Designing a nanobody against a bacterial DUF6922 domain

How can a nanobody grip a patch of helical surface that mixes greasy side chains, opposite charges and the exposed backbone of a chain end? Such a site on a bacterial DUF6922 domain-containing protein posed this problem: to cover the nonpolar groups without stranding the polar ones.

Target sequence: MKKMNTSNQTTKLPNNLKKYFWDCDFESLNIKEYPVFIIERILNFGNLDSVRWLSFNTDETTIIRIINKSRNLTKKTKNYWETMLG

Starting nanobody: QVQLQESGGGLVQPGGSLRLSCAASGLTFSRYATGWFRQAPGKEREFVAMIRRRSGVTDYADSVKGRFTISRDNGKNTVYLQMDSLKPEDTAVYYCAASSKRGLFYDNPEDYDSWGQGTQVTVSS

The two are predicted to dock like this:
Amino acid sequence: MKKMNTSNQTTKLPNNLKKYFWDCDFESLNIKEYPVFIIERILNFGNLDSVRWLSFNTDETTIIRIINKSRNLTKKTKNYWETMLG
Amino acid sequence: QVQLQESGGGLVQPGGSLRLSCAASGLTFSRYATGWFRQAPGKEREFVAMIRRRSGVTDYADSVKGRFTISRDNGKNTVYLQMDSLKPEDTAVYYCAASSKRGLFYDNPEDYDSWGQGTQVTVSS
Repeated sequence: MKKMNTSNQTTKLPNNLKKYFWDCDFESLNIKEYPVFIIERILNFGNLDSVRWLSFNTDETTIIRIINKSRNLTKKTKNYWETMLG
Repeated sequence: QVQLQESGGGLVQPGGSLRLSCAASGLTFSRYATGWFRQAPGKEREFVAMIRRRSGVTDYADSVKGRFTISRDNGKNTVYLQMDSLKPEDTAVYYCAASSKRGLFYDNPEDYDSWGQGTQVTVSS
């Protein structure tokens, strides 16, 4: 039971991302508490602007690890981002 | 050990063209993400263009899209920046940079670990 409230509560998701989170309470999401879920959803369904938001609001190394390792990304998503890496 | 050398800068009228070159020693451009940045007096170094090491996919700052083209000649181990339709606001020192790091966007100077000395581009009527 050791979840730290982070002082970075300003990392709530901007409203233009709401369309990618049709199946949950969007207003309760933040990148600090649900990083993997949010990253995977945006990588699968988002646009470049939404991925740039991720890169400003979470560690880029974490995003790259998810691209390489996640089993919840579509093949199209993995192929696209593997092409863009490096 | 790694050295990057820009060339091709100069004075040009608005609407003109220049081609910058970046030659490397101590690295092979096909193994590094490569970018161009520029710095006008009193401003911070800003992203212009980059080319990815493996895929060769390019990206550009919005202010130069459609006017500038980055390319790589692996046989000459050289990266180019073709600059067309030049404007006075393109006046800056242009820097070539290379990165051995994996990354997503490569549009921040901290993404790059090797830098050239810069070449001056002046666009003036």

Residues are numbered sequentially along each chain, not by an antibody scheme. All structures and changes in binding were computed, and none was checked by experiment.

At the start, the nanobody's CDR2 loop met the end of the target chain, from Thr83 to Gly86. In CDR3, Leu104 and Phe105 lay against the target's helices, and Asp107 formed a salt bridge with the target's Arg52. Each step mutated the working design, the best so far, and was compared with it. Residues belong to the nanobody unless assigned to the target.

Step 1. S55Y, D107G and D111S together reduced predicted binding. Ser55 in CDR2 had hydrogen-bonded to the backbone of the target's Thr83, while in CDR3 Asp107 had made its salt bridge and Asp111 had sat near the target's like-charged Glu60. The variant could not be placed reliably. Any relief of repulsion may have been outweighed by the loss of favorable polar contacts, and the starting design stayed.

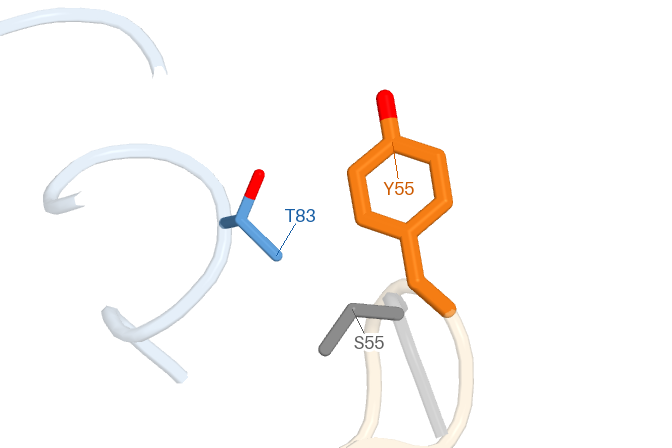
S55Y overlaid on the earlier pose beside target Thr83, with the old side chain gray, the new one orange and target residues blue. In every panel, a dashed line is a polar contact in that particular model; the text follows the consensus of the predictions, so the two can differ.

Step 2. With R53Y in CDR2, predicted affinity rose. Arg53 had rested on the target's Gly86 and shared a backbone hydrogen bond with it, whereas Tyr53 made no lasting contact. Tyr32 and Arg54 now met that glycine, Tyr106 left it to bond with the backbone of the target's Leu85, and Leu104 lost a hydrogen bond. The benefit was probably indirect, and the mutation was kept.

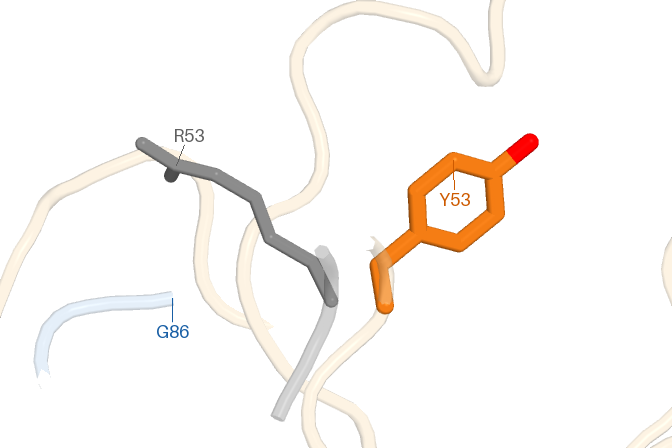
R53Y beside target Gly86.

Step 3. R102F in CDR3 sent computed binding sharply down. Arg102 had leaned on the target's Leu85, and no dependable pose emerged with phenylalanine. A rigid ring may be a poor substitute for a flexible, polar-tipped chain here. The working design was unchanged.

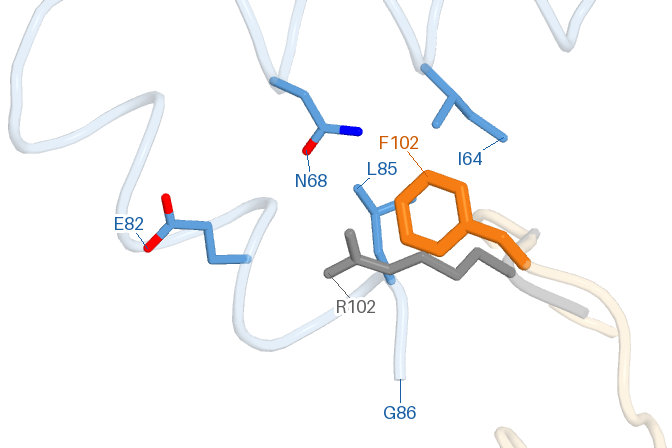
R102F overlaid on the earlier pose, near target Ile64, Glu82, Leu85 and Gly86.

Step 4. R52L in CDR2 was predicted to destabilize the complex greatly, and was dropped. Arg52 had both covered the target's Met84 and hydrogen-bonded to its backbone. Leucine has no side-chain donor, which may have contributed, though the variant's placement was too uncertain to tell.

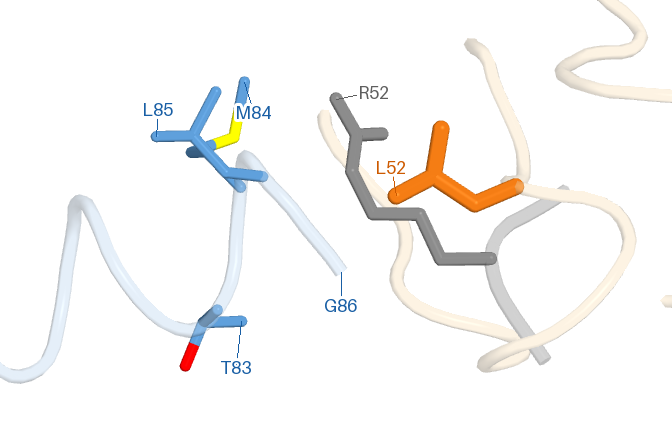
R52L beside target Thr83 through Gly86.

Step 5. Combining R102S, Y106W and D111A in CDR3 greatly reduced predicted binding. Arg102 and Tyr106 had both touched the target's Leu85, with the tyrosine also bonding to its backbone. Removing the charge of Asp111 near the target's Glu60 did not rescue the set. Without a trustworthy pose, no single mutation could be blamed, and none was kept.

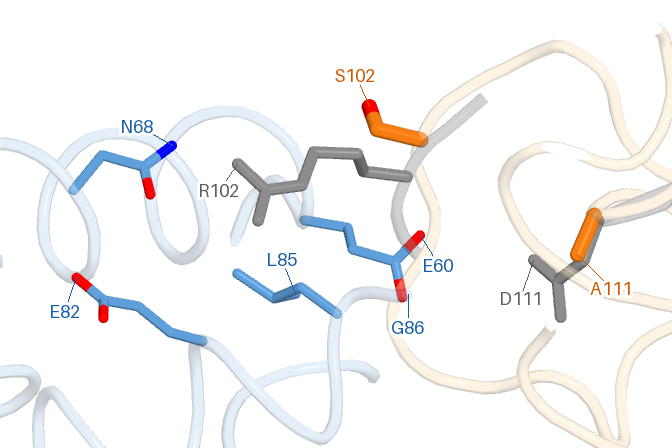
R102S and D111A overlaid on the earlier pose, near target Glu60, Glu82 and Leu85.

Step 6. Computed binding went down with Y32T in CDR1 and S100T in CDR3. The shorter Thr32 gave up the tyrosine's contact with the target's Gly86, and position 100 had no regular partner before or after. Tyr53 and Tyr106 gained hydrogen bonds to that glycine, but Val57 and Phe105 lost contact with the target's Met84 and Trp81, respectively. Poorer nonpolar coverage may explain the result, and the pair was discarded.

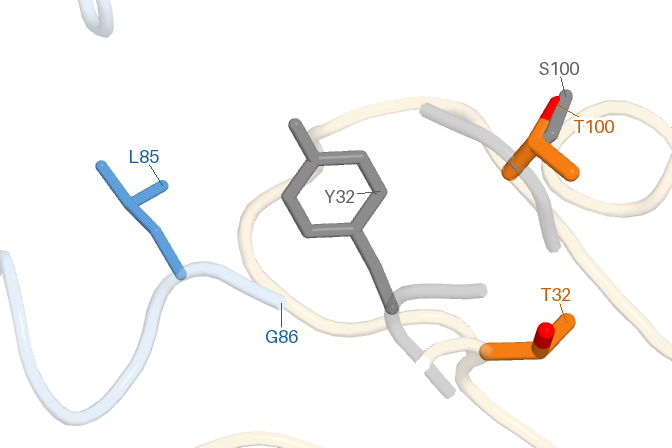
Y32T and S100T with target Leu85 and Gly86.

Step 7. R54H in CDR2 with F105D in CDR3 made predicted affinity fall steeply. Arg54 had touched the target's Gly86, and Phe105 had covered the target's Val51, Arg52 and Trp81. Putting a carboxylate on that largely greasy surface was a plausible cause, but it was not tested alone and the pose was unreliable. Neither mutation was retained.

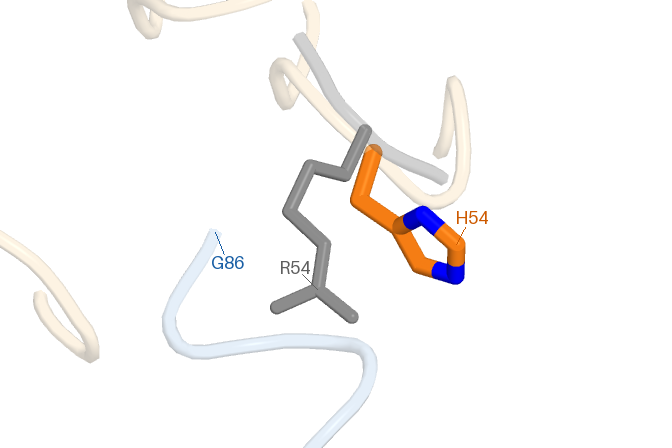
R54H overlaid on the earlier pose beside target Gly86.

Step 8. S100T alone reduced predicted binding greatly and was set aside. Ser100 had no persistent contact with the target, yet adding a methyl group left the complex without a credible pose. The contacts did not explain this, although a branched side chain might disturb the shape of CDR3.

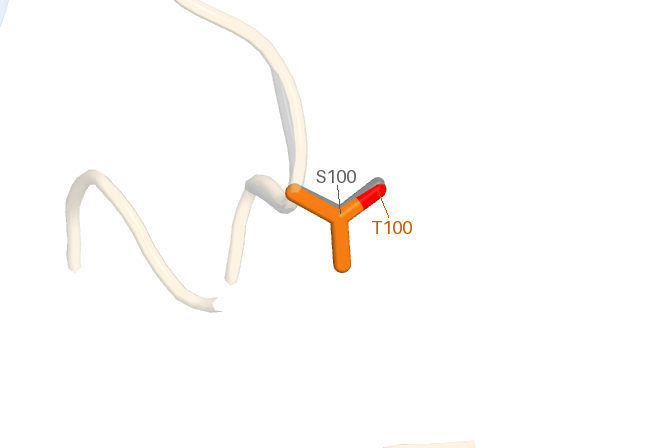
S100T overlaid on the earlier pose, with no target residue near enough to draw.

Step 9. R102Y was predicted to destabilize the complex severely. As with phenylalanine, replacing the arginine that lay against the target's Leu85 left the placement uncertain. A hydroxyl evidently did not make a ring acceptable, so Arg102 stayed.

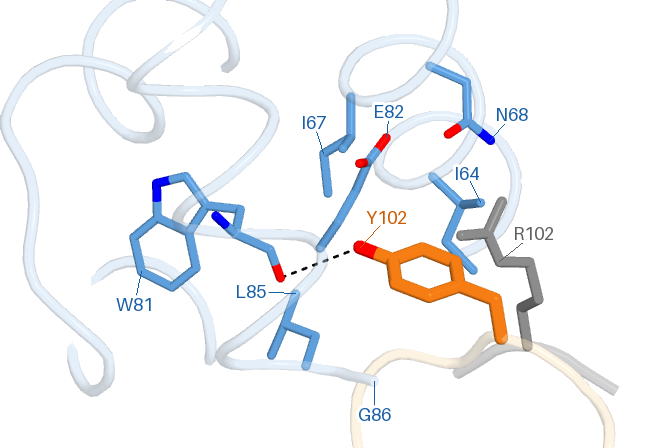
R102Y near target Ile64, Asn68, Glu82 and Leu85.

Step 10. Y32T, Y53R and G103K together improved predicted binding. In CDR3, Gly103 had only grazed the target, but Lys103 lay along the target's Glu60 and formed a salt bridge with it. The restored Arg53 hydrogen-bonded to the backbone of the target's Leu85 and Gly86, while Thr32 lost contact. Arg102 traded its nonpolar contact for a hydrogen bond, and Leu104 regained its bond to the target's Glu60 but left the target's Ile64. The added polar pairings probably helped, though no mutation could take sole credit. All three entered the working design, undoing the mutation of step 2.

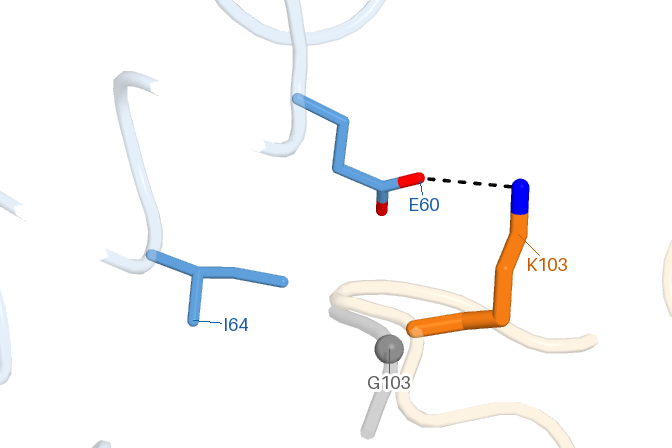
G103K beside target Glu60 and Ile64.

Step 11. Predicted affinity fell with R52L, V57I and S100T. Leu52 still touched the target's Met84 but could not bond to its backbone, and Ile57 in CDR2 merely brushed the methionine that valine had rested on. Thr100 stayed out of contact. Arg102 and Leu104 gained nonpolar contacts, while Phe105 slipped off the target's Trp81. The lost hydrogen bond was one likely cost, and the set was not adopted.

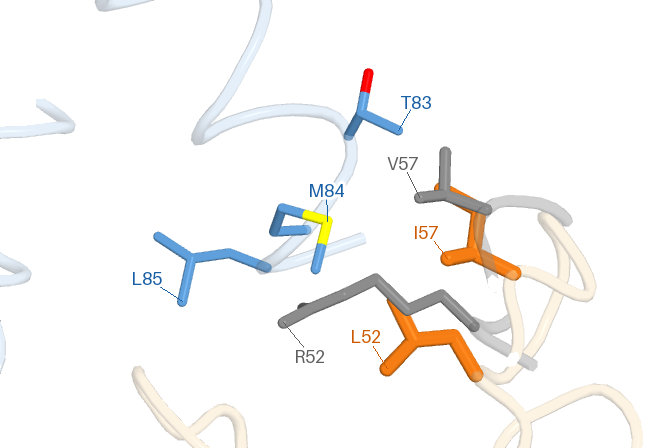
R52L and V57I beside target Thr83, Met84 and Leu85.

Step 12. V57I with K103H was predicted to stabilize the complex. Ile57 kept valine's contact with the target's Met84, and His103 stayed against the target's Glu60, with a hydrogen bond replacing the salt bridge. Arg102 went from bonding with the target's Leu85 to resting on it. A larger aliphatic group and a compact donor may each have fitted better, but their effects were not separated. Both were carried forward.

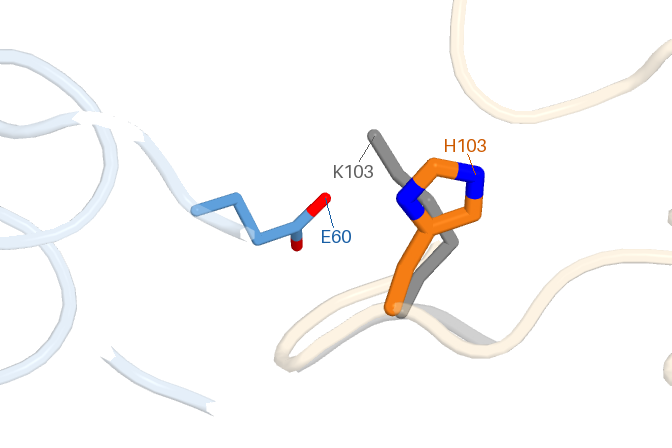
K103H beside target Glu60.

Step 13. F105Y and N108E in CDR3 drove computed binding far down, and the variant had no convincing pose. Phe105 had covered the target's Val51, Arg52 and Trp81, while Asn108 had no steady partner. Either a hydroxyl on a nonpolar surface or the extra negative charge could have been responsible. The working design stood.

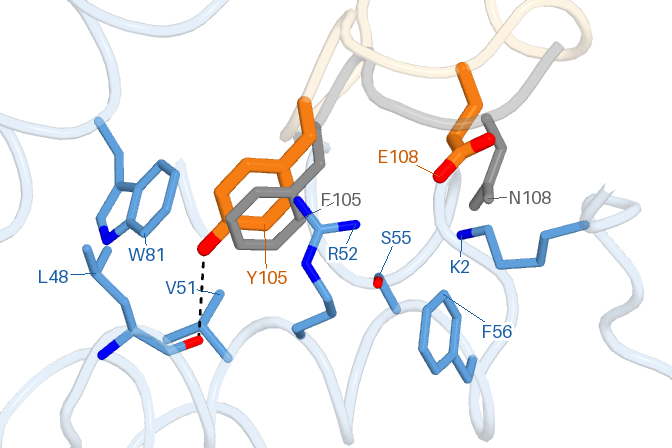
F105Y and N108E near target Leu48, Val51, Arg52, Ser55 and Trp81.

Step 14. Pairing F105Y with D107Q also reduced predicted binding greatly. Neutral glutamine could not reproduce the salt bridge from Asp107 to the target's Arg52, and the pose was again doubtful. Tyr105 was common to this step and the previous one, which cast suspicion on it without isolating it. Both mutations were dropped.

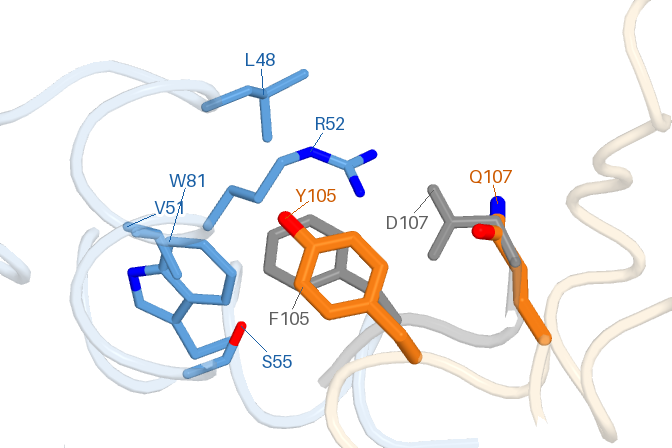
F105Y and D107Q near target Val51, Arg52, Ser55 and Trp81.

Step 15. With R102N and L104R in CDR3, predicted affinity fell sharply. Leu104 had nestled against the target's Glu60, Ile63 and Trp81, and Arg102 against the target's Leu85. No reliable complex was modelled. Even with a glutamate nearby, arginine may have been too polar for the leucine's place, and asparagine too short to replace Arg102. Neither was kept.

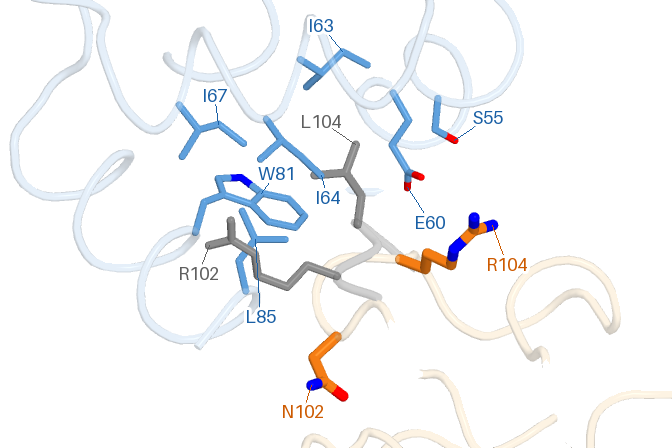
L104R and R102N overlaid on the earlier pose, near target Glu60, Ile63, Trp81 and Leu85.

Step 16. R52W was predicted to destabilize the complex strongly, and gave no well-defined pose. Tryptophan has a donor, but its bulky, rigid ring probably could not match arginine's way of both covering the target's Met84 and reaching its backbone. Arg52 remained.

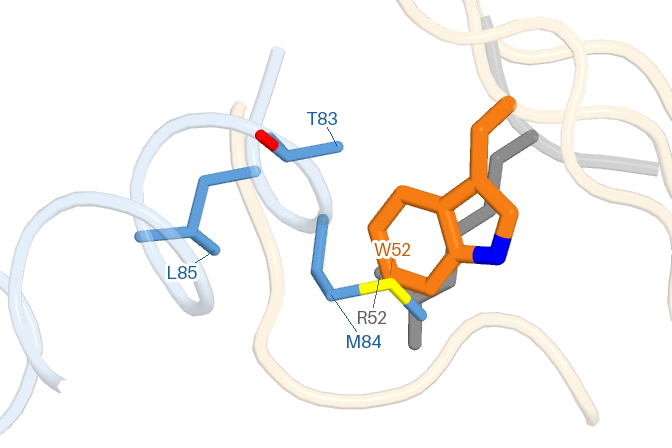
R52W beside target Thr83, Met84 and Leu85.

Step 17. R52L, tried alone on this later working design, reduced predicted binding, though less than in step 4. Leu52 kept contact with the target's Met84, and Leu104 gained contact with the target's Ile64. The only contact lost was the arginine's hydrogen bond, which suggested that this bond mattered. The mutation was rejected.

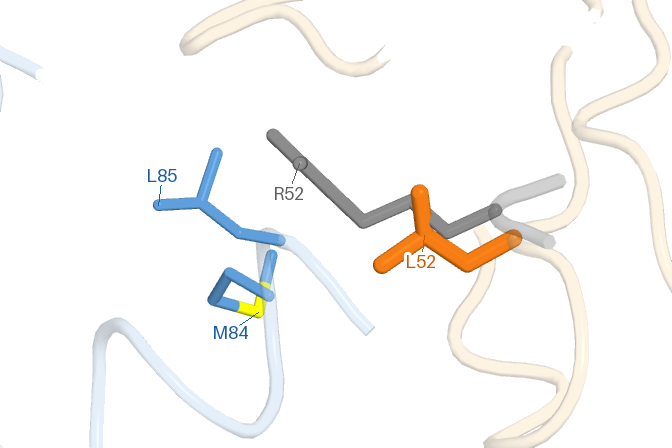
R52L beside target Met84 and Leu85.

Step 18. Computed binding went down steeply with R52S and R102M, and the placement became uncertain. These replaced the arginines on the target's Met84 and Leu85. Serine probably lacked the reach, and methionine offered length without a charged tip. Their effects could not be separated, and both arginines stayed.

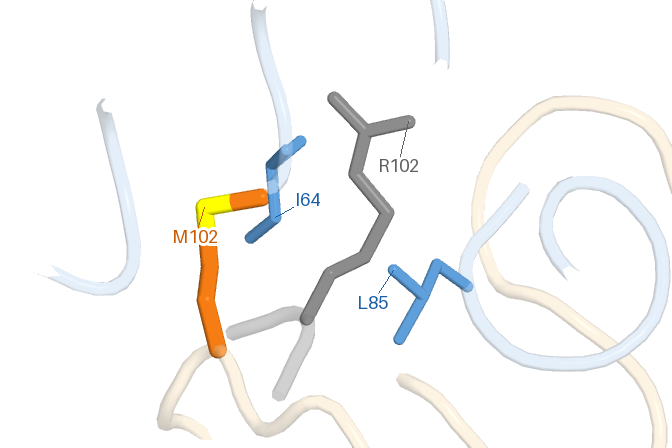
R102M beside target Ile64 and Leu85.

Step 19. H103R with L104I greatly reduced predicted binding. Arg103 only skimmed the target's Glu60 and Leu85, losing histidine's hydrogen bond. Ile104 preserved leucine's contacts and added the target's Ile64. The loss at position 103 was the more visible cause, though isoleucine's branching might also have strained the loop. The pair was not retained.

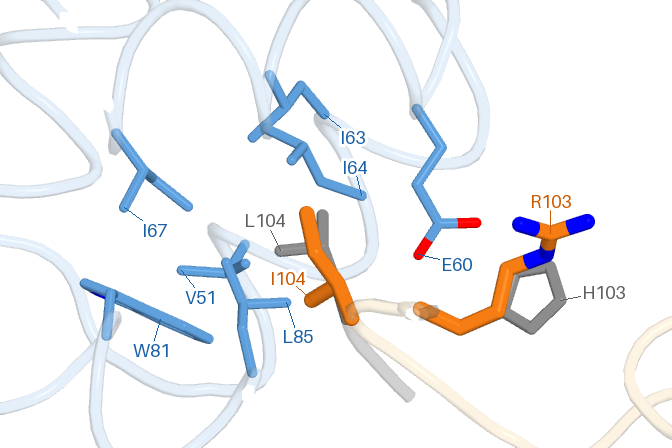
L104I and H103R near target Glu60, Ile63, Ile64 and Trp81.

The best design overall came from step 12 and differed from the start by Y32T, V57I and G103H. Its predicted binding was far better than that of the starting nanobody, and its interface was modelled with confidence.

Final nanobody: QVQLQESGGGLVQPGGSLRLSCAASGLTFSRTATGWFRQAPGKEREFVAMIRRRSGITDYADSVKGRFTISRDNGKNTVYLQMDSLKPEDTAVYYCAASSKRHLFYDNPEDYDSWGQGTQVTVSS

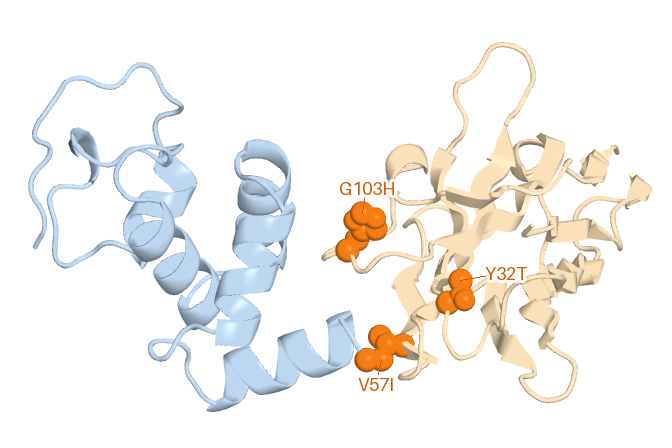
The final complex, with the target pale blue, the nanobody pale orange and side chains that differ from the start as orange spheres.

On the target's helices, the predictions favor a nonpolar core with polar partners at its edges. Leu104 covered the target's Ile63 and Trp81 and bonded through its backbone to the target's Glu60, while Phe105 covered the target's Val51, Arg52 and Trp81. Asp107 supplied a negative charge for the target's Arg52. Position 103 did well with a side chain that engaged the target's Glu60, either histidine or lysine, but positive charge alone was no guarantee.

At the end of the target chain, the predictions favor long, flexible arginines. Arg52 covered the target's Met84 and bonded to its backbone, Arg102 lay on the target's Leu85, and Arg54 met the target's Gly86. An aliphatic residue at position 57 completed the cover of the methionine.

The predictions argue against aromatic rings at positions 52 and 102, and against losing the donor at 52. Polar replacements at 104 or 105 and removal of the charge at 107 also look unpromising, although these were tried only in combinations. Threonine at 100 was disfavored despite making no steady contact, so even conservative changes within CDR3 call for caution.